Our target was a DUF2442 domain-containing protein from Accumulibacter sp., possibly a single domain of the full protein.

The target sequence: MDWEVLEARVLEHGRFHVKFADGLEGTVRFAPTAYRGVFAKLRDPEMFRQLYVNGYFVTWPGELDLAPDAMHHFIKESGEWLLQ

The site combined a helical face, an exposed stretch of backbone beside a strand, a loop and the end of the chain. The binder was a nanobody, numbered here sequentially along its chain, without an antibody numbering scheme.

The starting sequence: QVQLVETGGGLVQAGGSLRLSCAASGRGFIFLAMAWFRQAPGTEREFVALIAWSGSTKYADSVKGRFVISRDNDKNMAYLQMNSLKSEDTAIYYCGATWVSGSFKPTNEDFFQYWGQGTQVTVSS

Modelled complex:
């Protein structure tokens, strides 16, 4: 699957780098407005740093799986997904 | 930057039908999970139906067999077909959307990042 995530690493609070199985790489960045609902806990840098790859998904504890095909699509388009 | 606009609400007699529409703007609709929630006077917003980006669905027990959620990815639309309407279906209906993965079919409103303004459905006897 093109959108399968192989690696992800935190660059700074609210920003991480991801590498996909097809060789695509890029970043995801959380806008200040993104920290709401179940994402509110990620406003804490310690919680944000706990991201990991689970199977083929970027996730945080609590099953916060980001849609990897959305991530792949926006990164392919512009190098970065600004999640708002 | 997903924006959602609901249409199709109105007044209908018990036993009747309505179809609600949710138009989405912005990019990446096909990757969103789409859902309908409703809120009756004096109650909390409650889950009605969800359609994942994969097309798989989930329904609240109170609407199973009567409501059908669907999506048209070419038109960036989600729909709620409501049949056999009852007075207890009277509520403001809200369309919601989320980037959270469809493998977890979220029914808690906190998982939904984007919301429409709501559309009123009133079922009279």
């Amino acid at each position: 699957m093109d959108w399968e995530v192989l690696e992800a690493r935190v660059l700074e609070h609210g920003r991480f780098h991801v590498k996909f199985a097809d060789g695509l790489e890029g970043t995801v960045r959380f806008a200040p407005t993104a920290y709401r609902g179940v994402f509110a806990k990620l406003r804490d840098p310690e919680m944000f740093r706990q991201l990991y790859v689970n199977g083929y998904f970027v996730t945080w504890p609590g099953e916060l799986d980001l849609a990897p095909d959305a991530m792949h699509h926006f990164i392919k388009e512009s190098g970065e997904w600004l999640l708002q | 930057q997903v924006q959602l606009v609901e249409t199709g609400g109105g007044l209908v007699q018990a036993g009747g039908s309505l179809r609600l529409s949710c138009a989405a703007s912005g990019r990446g609709f096909i990757f969103l999970a789409m859902a309908w929630f409703r809120q009756a006077p004096g109650t909390e917003r409650e889950f009605v139906a969800l359609i994942a980006w994969s097309g798989s669905t989930k329904y609240a027990d109170s609407v199973k067999g009567r409501f059908v959620i669907s999506r048209d990815n070419d038109k960036n639309m989600a729909y709620l077909q409501m049949n056999s309407l009852k007075s207890e279906d009277t509520a403001i209906y809200y369309c919601g959307a989320t980037w959270v993965s469809g493998s977890f079919k979220p029914t808690n409103e906190d998982f939904f990042q984007y919301w429409g303004q709501g559309t009123q459905v009133t079922v009279s006897s």

Nobody measured binding; every structure and effect described here came from prediction.

At the start, the binder's CDR1 met the helical face. Its Arg27 lay against target Phe74 and formed a salt bridge with Glu77, while its Phe31 rested on Asp69, Ala70 and His73. In CDR3, Trp99 nestled against target Ala70, Phe74 and Trp81. Backbone hydrogen bonds joined binder Trp99, Ser101 and Asp110 to target Ala67, Asp65 and Val38, respectively. Binder Phe111 also leaned on Val38, Gln113 reached Arg36 and Phe39, and Gln1 touched Gln84. Each candidate was built from, and compared with, the best design so far, which we'll call the parent.

We began in CDR3 with aspartate 110 to threonine, and the predicted association was on par with the parent's. Both residues made the same backbone hydrogen bond to target Val38. A bond between main chains needs no particular side chain, which probably made the negative charge dispensable. We kept the aspartate.

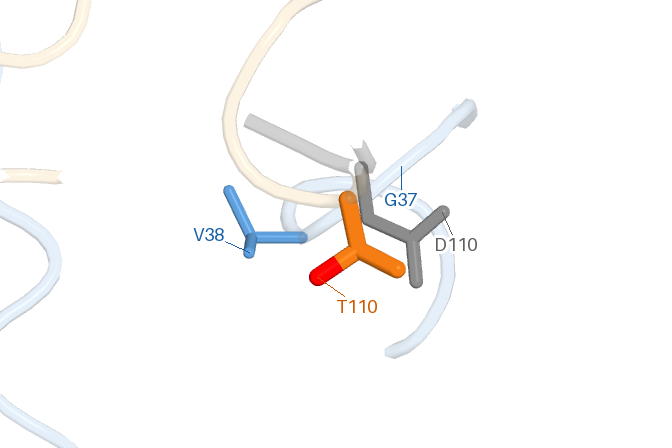
Aspartate 110 to threonine near target Gly37 and Val38, with the old side chain in gray, the new one in orange and target residues in blue. Each close-up shows one of several predicted models, with close polar atoms joined by dashes; the discussion ignores those that don't recur across predictions.

Introducing phenylalanine 31 to leucine together with tyrosine 114 to alanine lowered predicted binding. Binder Phe31 had covered target Asp69, Ala70 and His73, and Tyr114 had just grazed Arg36 and Gln84. The candidate could not be placed reliably on the target, so its contacts were unknown. Removing both rings may have cost too much surface, but we couldn't apportion the loss. Neither mutation was kept.

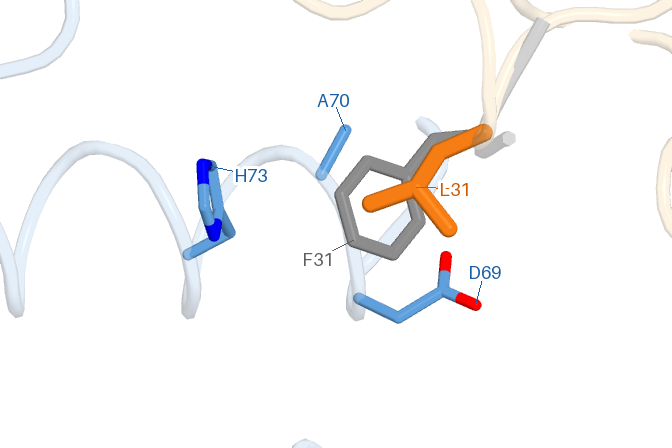
Phenylalanine 31 to leucine, laid onto the parent's pose beside target Asp69, Ala70 and His73.

With serine 101 to alanine and phenylalanine 112 to tyrosine swapped in, the nanobody ended up a stronger predicted binder. Ala101 preserved the backbone bond to target Asp65, while its packing shifted from Asp65 to Ala67, a plausible partner for a methyl group. Neither ring at binder position 112 touched the target consistently, and Gln1 lost its contact with target Gln84. Either mutation could have been responsible, and both went into the new parent.

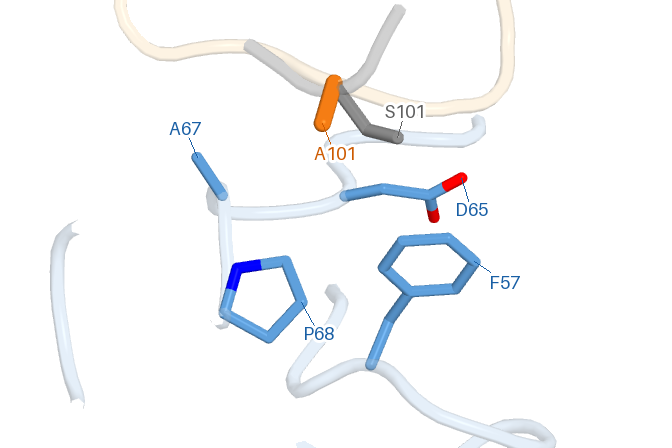
Serine 101 to alanine among target Phe57, Asp65, Ala67 and Pro68.

Phenylalanine 31 to tyrosine seemed to leave predicted affinity intact. The ring still covered target Asp69, Ala70 and His73, and now made a hydrogen bond to His73. Binder Ala101 meanwhile shifted its packing from target Ala67 back to Asp65. An exposed hydrogen bond competes with water, which may be why this one brought no clear gain. The parent stayed.

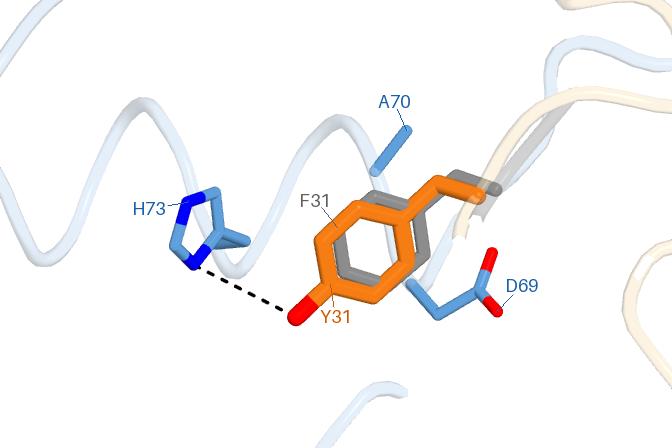
Phenylalanine 31 to tyrosine against target Asp69, Ala70 and His73.

In the candidate with phenylalanine 31 to aspartate and tyrosine 114 to phenylalanine, the modelled hold was weaker. Asp31 retained only target Ala70, and Phe114 merely brushed Arg36 and Gln84, against which this parent's tyrosine had packed. Binder Arg27 lost its salt bridge, and Trp99 moved from target Ala70 and Phe74 toward Ala34, Phe39 and Gln84. Putting a carboxylate near target Asp69 may have unsettled the interface, although the missing tyrosine hydroxyl could also have mattered. We dropped both.

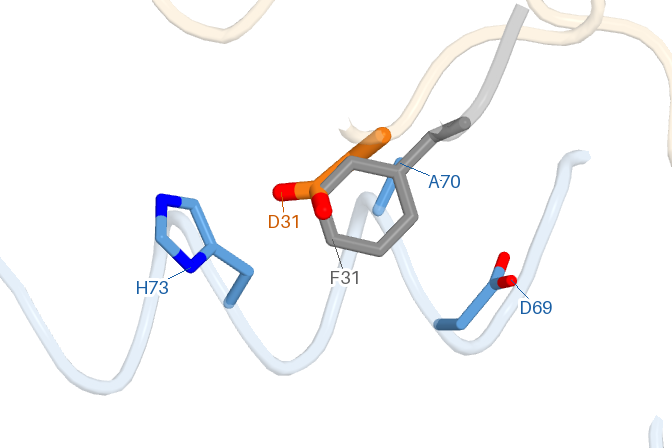
Phenylalanine 31 to aspartate beside target Asp69, Ala70 and His73.

For the binder carrying valine 100 to alanine, the predicted association was favored over the parent's. The smaller CDR3 side chain still reached target Phe39. Binder Gln1 regained target Gln84, and Gln113 traded its hydrogen bond to Arg36 for packing against it. Perhaps a methyl group sufficed here and the branched valine had crowded the fit. This became the parent.

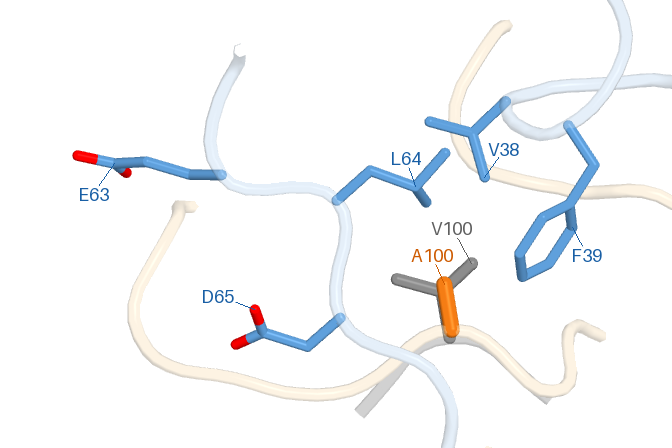
Valine 100 to alanine near target Val38, Phe39, Glu63, Leu64 and Asp65.

Introducing threonine 98 to valine lowered computed binding. These similarly shaped residues both only skimmed target Val38 and Phe39, and binder Phe111 even gained a backbone bond to Val38. So the contacts didn't explain the loss. The threonine's hydroxyl may have helped shape CDR3, and we retained it.

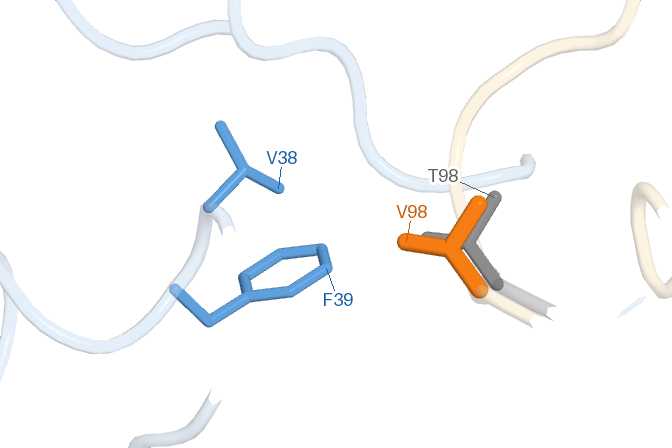
Threonine 98 to valine near target Val38 and Phe39.

Swapping in phenylalanine 111 to leucine gave a much weaker predicted binder. Both side chains lay against target Val38, so the contacts gave no obvious reason for so large a drop. One possibility was that the flat ring supported the binder's own loop in a way leucine couldn't. Phe111 stayed.

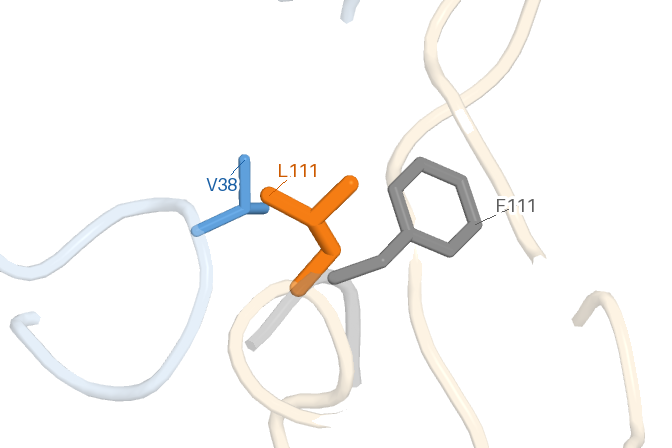
Phenylalanine 111 to leucine beside target Val38.

Tyrosine 114 to asparagine seemed to diminish predicted affinity sharply. The ring had rested against target Arg36 and Gln84, whereas asparagine offered a hydrogen bond to Arg36. Binder Gln113 also regained its bond to Arg36, but Gln1 lost target Gln84 and Ala100 lost Phe39. Aromatic rings pack well against arginine and glutamine, and hydrogen bonds apparently couldn't replace that broad surface. We kept the tyrosine.

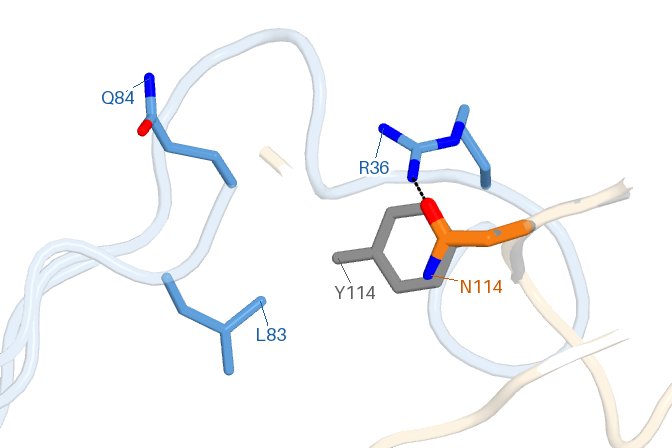
Tyrosine 114 to asparagine near target Arg36, Leu83 and Gln84.

In the tryptophan 53 to serine candidate, the modelled hold on the target was stronger. This CDR2 tryptophan had made only glancing contact with target Trp3 and Asp69, and serine just grazed Asp69. No new interaction accounted for the gain, though shedding a bulky, poorly engaged ring may have eased the fit. Ser53 was carried forward in the new parent.

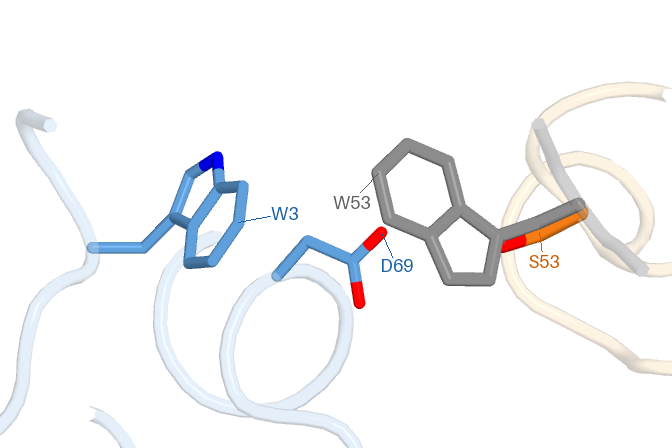
Tryptophan 53 to serine near target Trp3 and Asp69.

With serine 103 to arginine and phenylalanine 111 to glutamine, the predicted association was disfavored relative to the parent's. Where serine had hardly reached target Glu63 and Asp65, arginine lay along Glu63 and formed a salt bridge with Asp65. Gln111 packed against target Val38 and bonded to its backbone, while this parent's phenylalanine had only brushed it. The added contacts didn't explain a loss. The earlier leucine result cast suspicion on removing Phe111, but the arginine was never tested alone. Both were discarded.

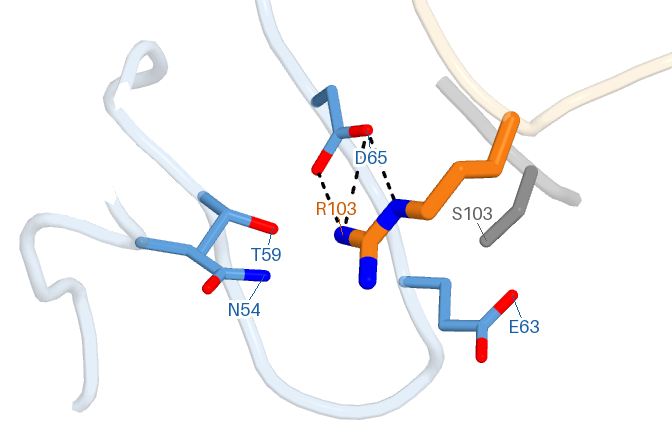
Serine 103 to arginine among target Asn54, Thr59, Glu63 and Asp65.

Introducing lysine 105 to arginine left predicted binding intact. Neither CDR3 side chain had a lasting contact with the target, although binder Phe111 settled against target Val38 again. Exchanging one positive residue for another away from the interface probably changed little, and the parent stood.

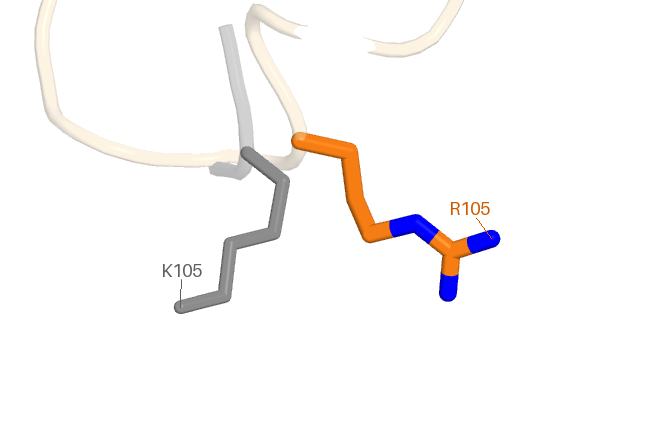
Lysine 105 to arginine, with no target residue close enough to be drawn.

With arginine 27 to leucine and tyrosine 114 to aspartate swapped in, we ended up with a far weaker predicted binder. Leu27 still touched target Phe74 but couldn't pair with Glu77. Asp114 replaced the ring's packing on target Arg36 and Gln84 with a salt bridge to Arg36. Binder Trp99 picked up target Phe39, and Gln113 regained its bond to Arg36. The result echoed the asparagine at 114, though losing Arg27 may have contributed. We kept neither.

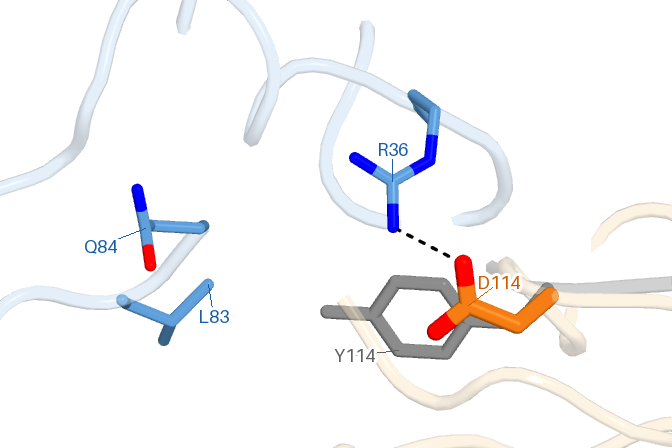
Tyrosine 114 to aspartate near target Arg36, Leu83 and Gln84.

Phenylalanine 104 to serine, together with lysine 105 to arginine, seemed to leave computed affinity intact. The ring had leaned on target Val38, whereas serine only skimmed Glu63, and binder position 105 again had no stable partner. Since the arginine alone had been neutral, this ring's contact appeared expendable. The parent was unchanged.

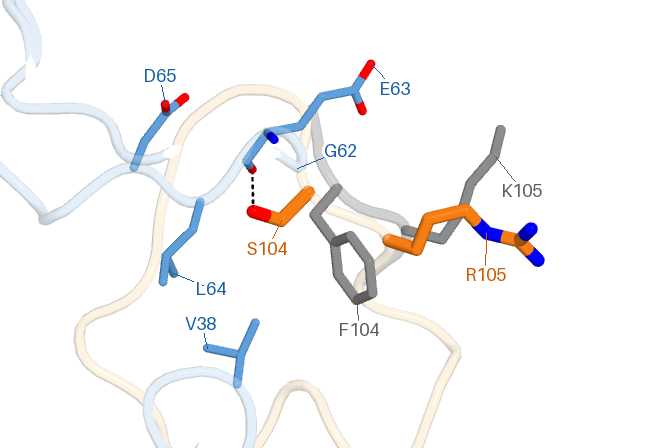
Phenylalanine 104 to serine and lysine 105 to arginine, shown with target Val38, Gly62, Glu63, Leu64 and Asp65.

In the candidate with lysine 58 to glutamate and lysine 105 to arginine, the modelled hold was about the same. Neither binder position engaged the target consistently, before or after. Even reversing the charge at 58, in CDR2, was tolerated, presumably because it lay outside the interface. Neither mutation was adopted.

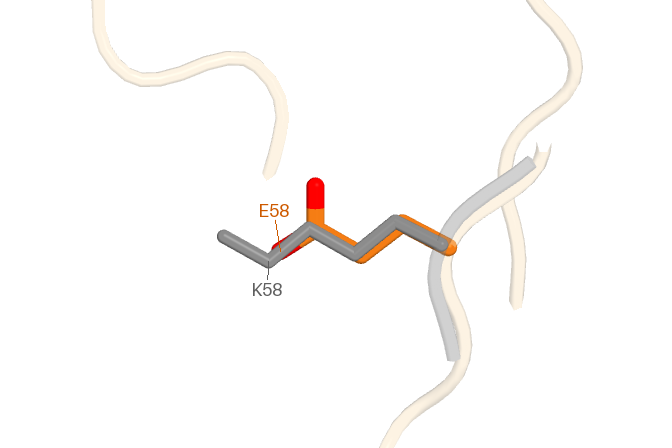
Lysine 58 to glutamate, with no target residue near enough to be drawn.

For phenylalanine 31 to tyrosine, now on the parent with Ala100 and Ser53, the predicted association was on par with that parent's. The ring again covered target Asp69, Ala70 and His73 and added a hydrogen bond to His73. The repeat suggested that ring packing did the useful work and the hydroxyl was optional. We stayed with phenylalanine.

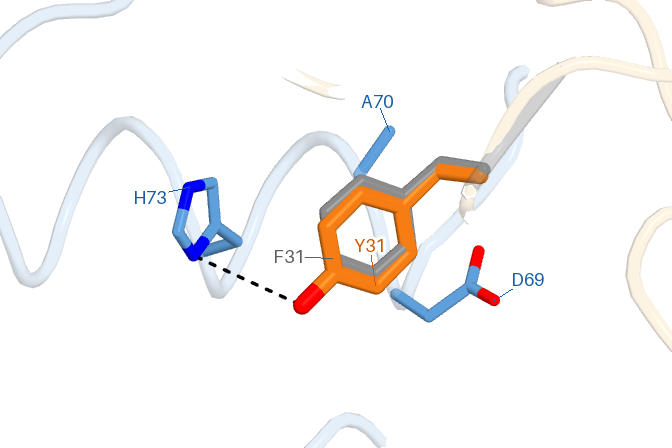
Phenylalanine 31 to tyrosine beside target Asp69, Ala70 and His73.

Introducing phenylalanine 104 to proline left predicted binding intact. Proline packed against target Glu63 instead of Val38, while binder Phe111 took up contact with Val38. With both serine and the more rigid proline accepted, this part of CDR3 looked permissive. The parent remained.

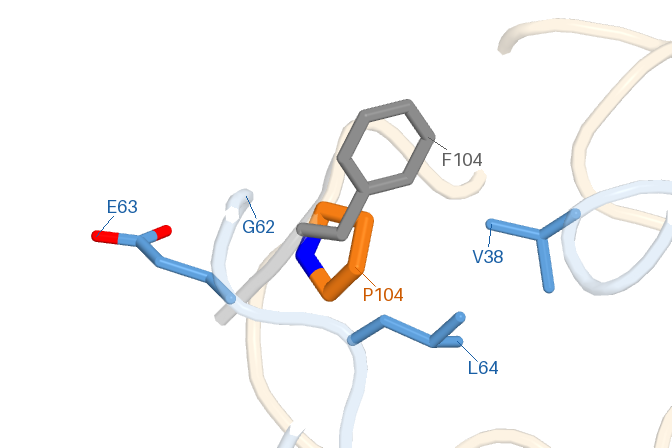
Phenylalanine 104 to proline near target Val38, Gly62, Glu63 and Leu64.

Swapping in arginine 27 to tyrosine and serine 53 to lysine produced a weaker predicted binder. Tyr27 kept target Phe74 but gave up the salt bridge with Glu77. Lys53 packed against target Asp69 and formed a salt bridge with it, and binder Tyr114 gained a hydrogen bond to the backbone of target Gln84. Losing the arginine, restoring bulk at 53, or both may have outweighed those gains. We dropped the pair.

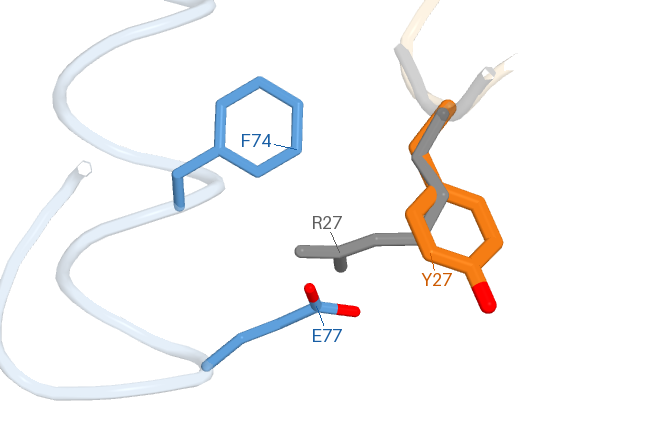
Arginine 27 to tyrosine beside target Phe74 and Glu77.

The best design overall therefore carried tryptophan 53 to serine, valine 100 to alanine, serine 101 to alanine and phenylalanine 112 to tyrosine. It was predicted to bind far better than the starting nanobody, with a confidently modelled interface.

The final sequence: QVQLVETGGGLVQAGGSLRLSCAASGRGFIFLAMAWFRQAPGTEREFVALIASSGSTKYADSVKGRFVISRDNDKNMAYLQMNSLKSEDTAIYYCGATWAAGSFKPTNEDFYQYWGQGTQVTVSS

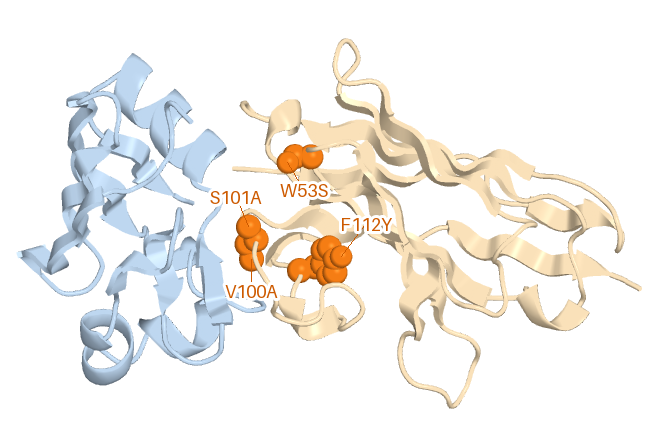
The whole final complex, with the target in pale blue, the binder in pale orange and the side chains that differ from the start as orange spheres.

So what did this target want? The predictions favored a CDR3 that bonded through its backbone to target Ala67, Asp65 and Val38, with binder Trp99, which was never varied, lying against Ala70, Phe74, Trp81 and Leu83. They favored tyrosine at binder position 114, against target Arg36 and Gln84, and phenylalanine at 111, despite its modest direct contact. On the helical face, phenylalanine or tyrosine suited position 31, and arginine at 27 paired with target Glu77, although both positions lost ground only in double mutants.

Elsewhere the predictions favored small side chains: alanine at binder position 100 beside target Phe39, serine at 53, and alanine at 101, tested only alongside Tyr112. Binder positions 58, 104, 105 and 110 tolerated the changes tried. The things to avoid were valine at 98, replacing the ring at 111, and trading the ring at 114 for a short polar side chain. On this target, a new hydrogen bond or salt bridge was by itself a poor guide to better predicted binding.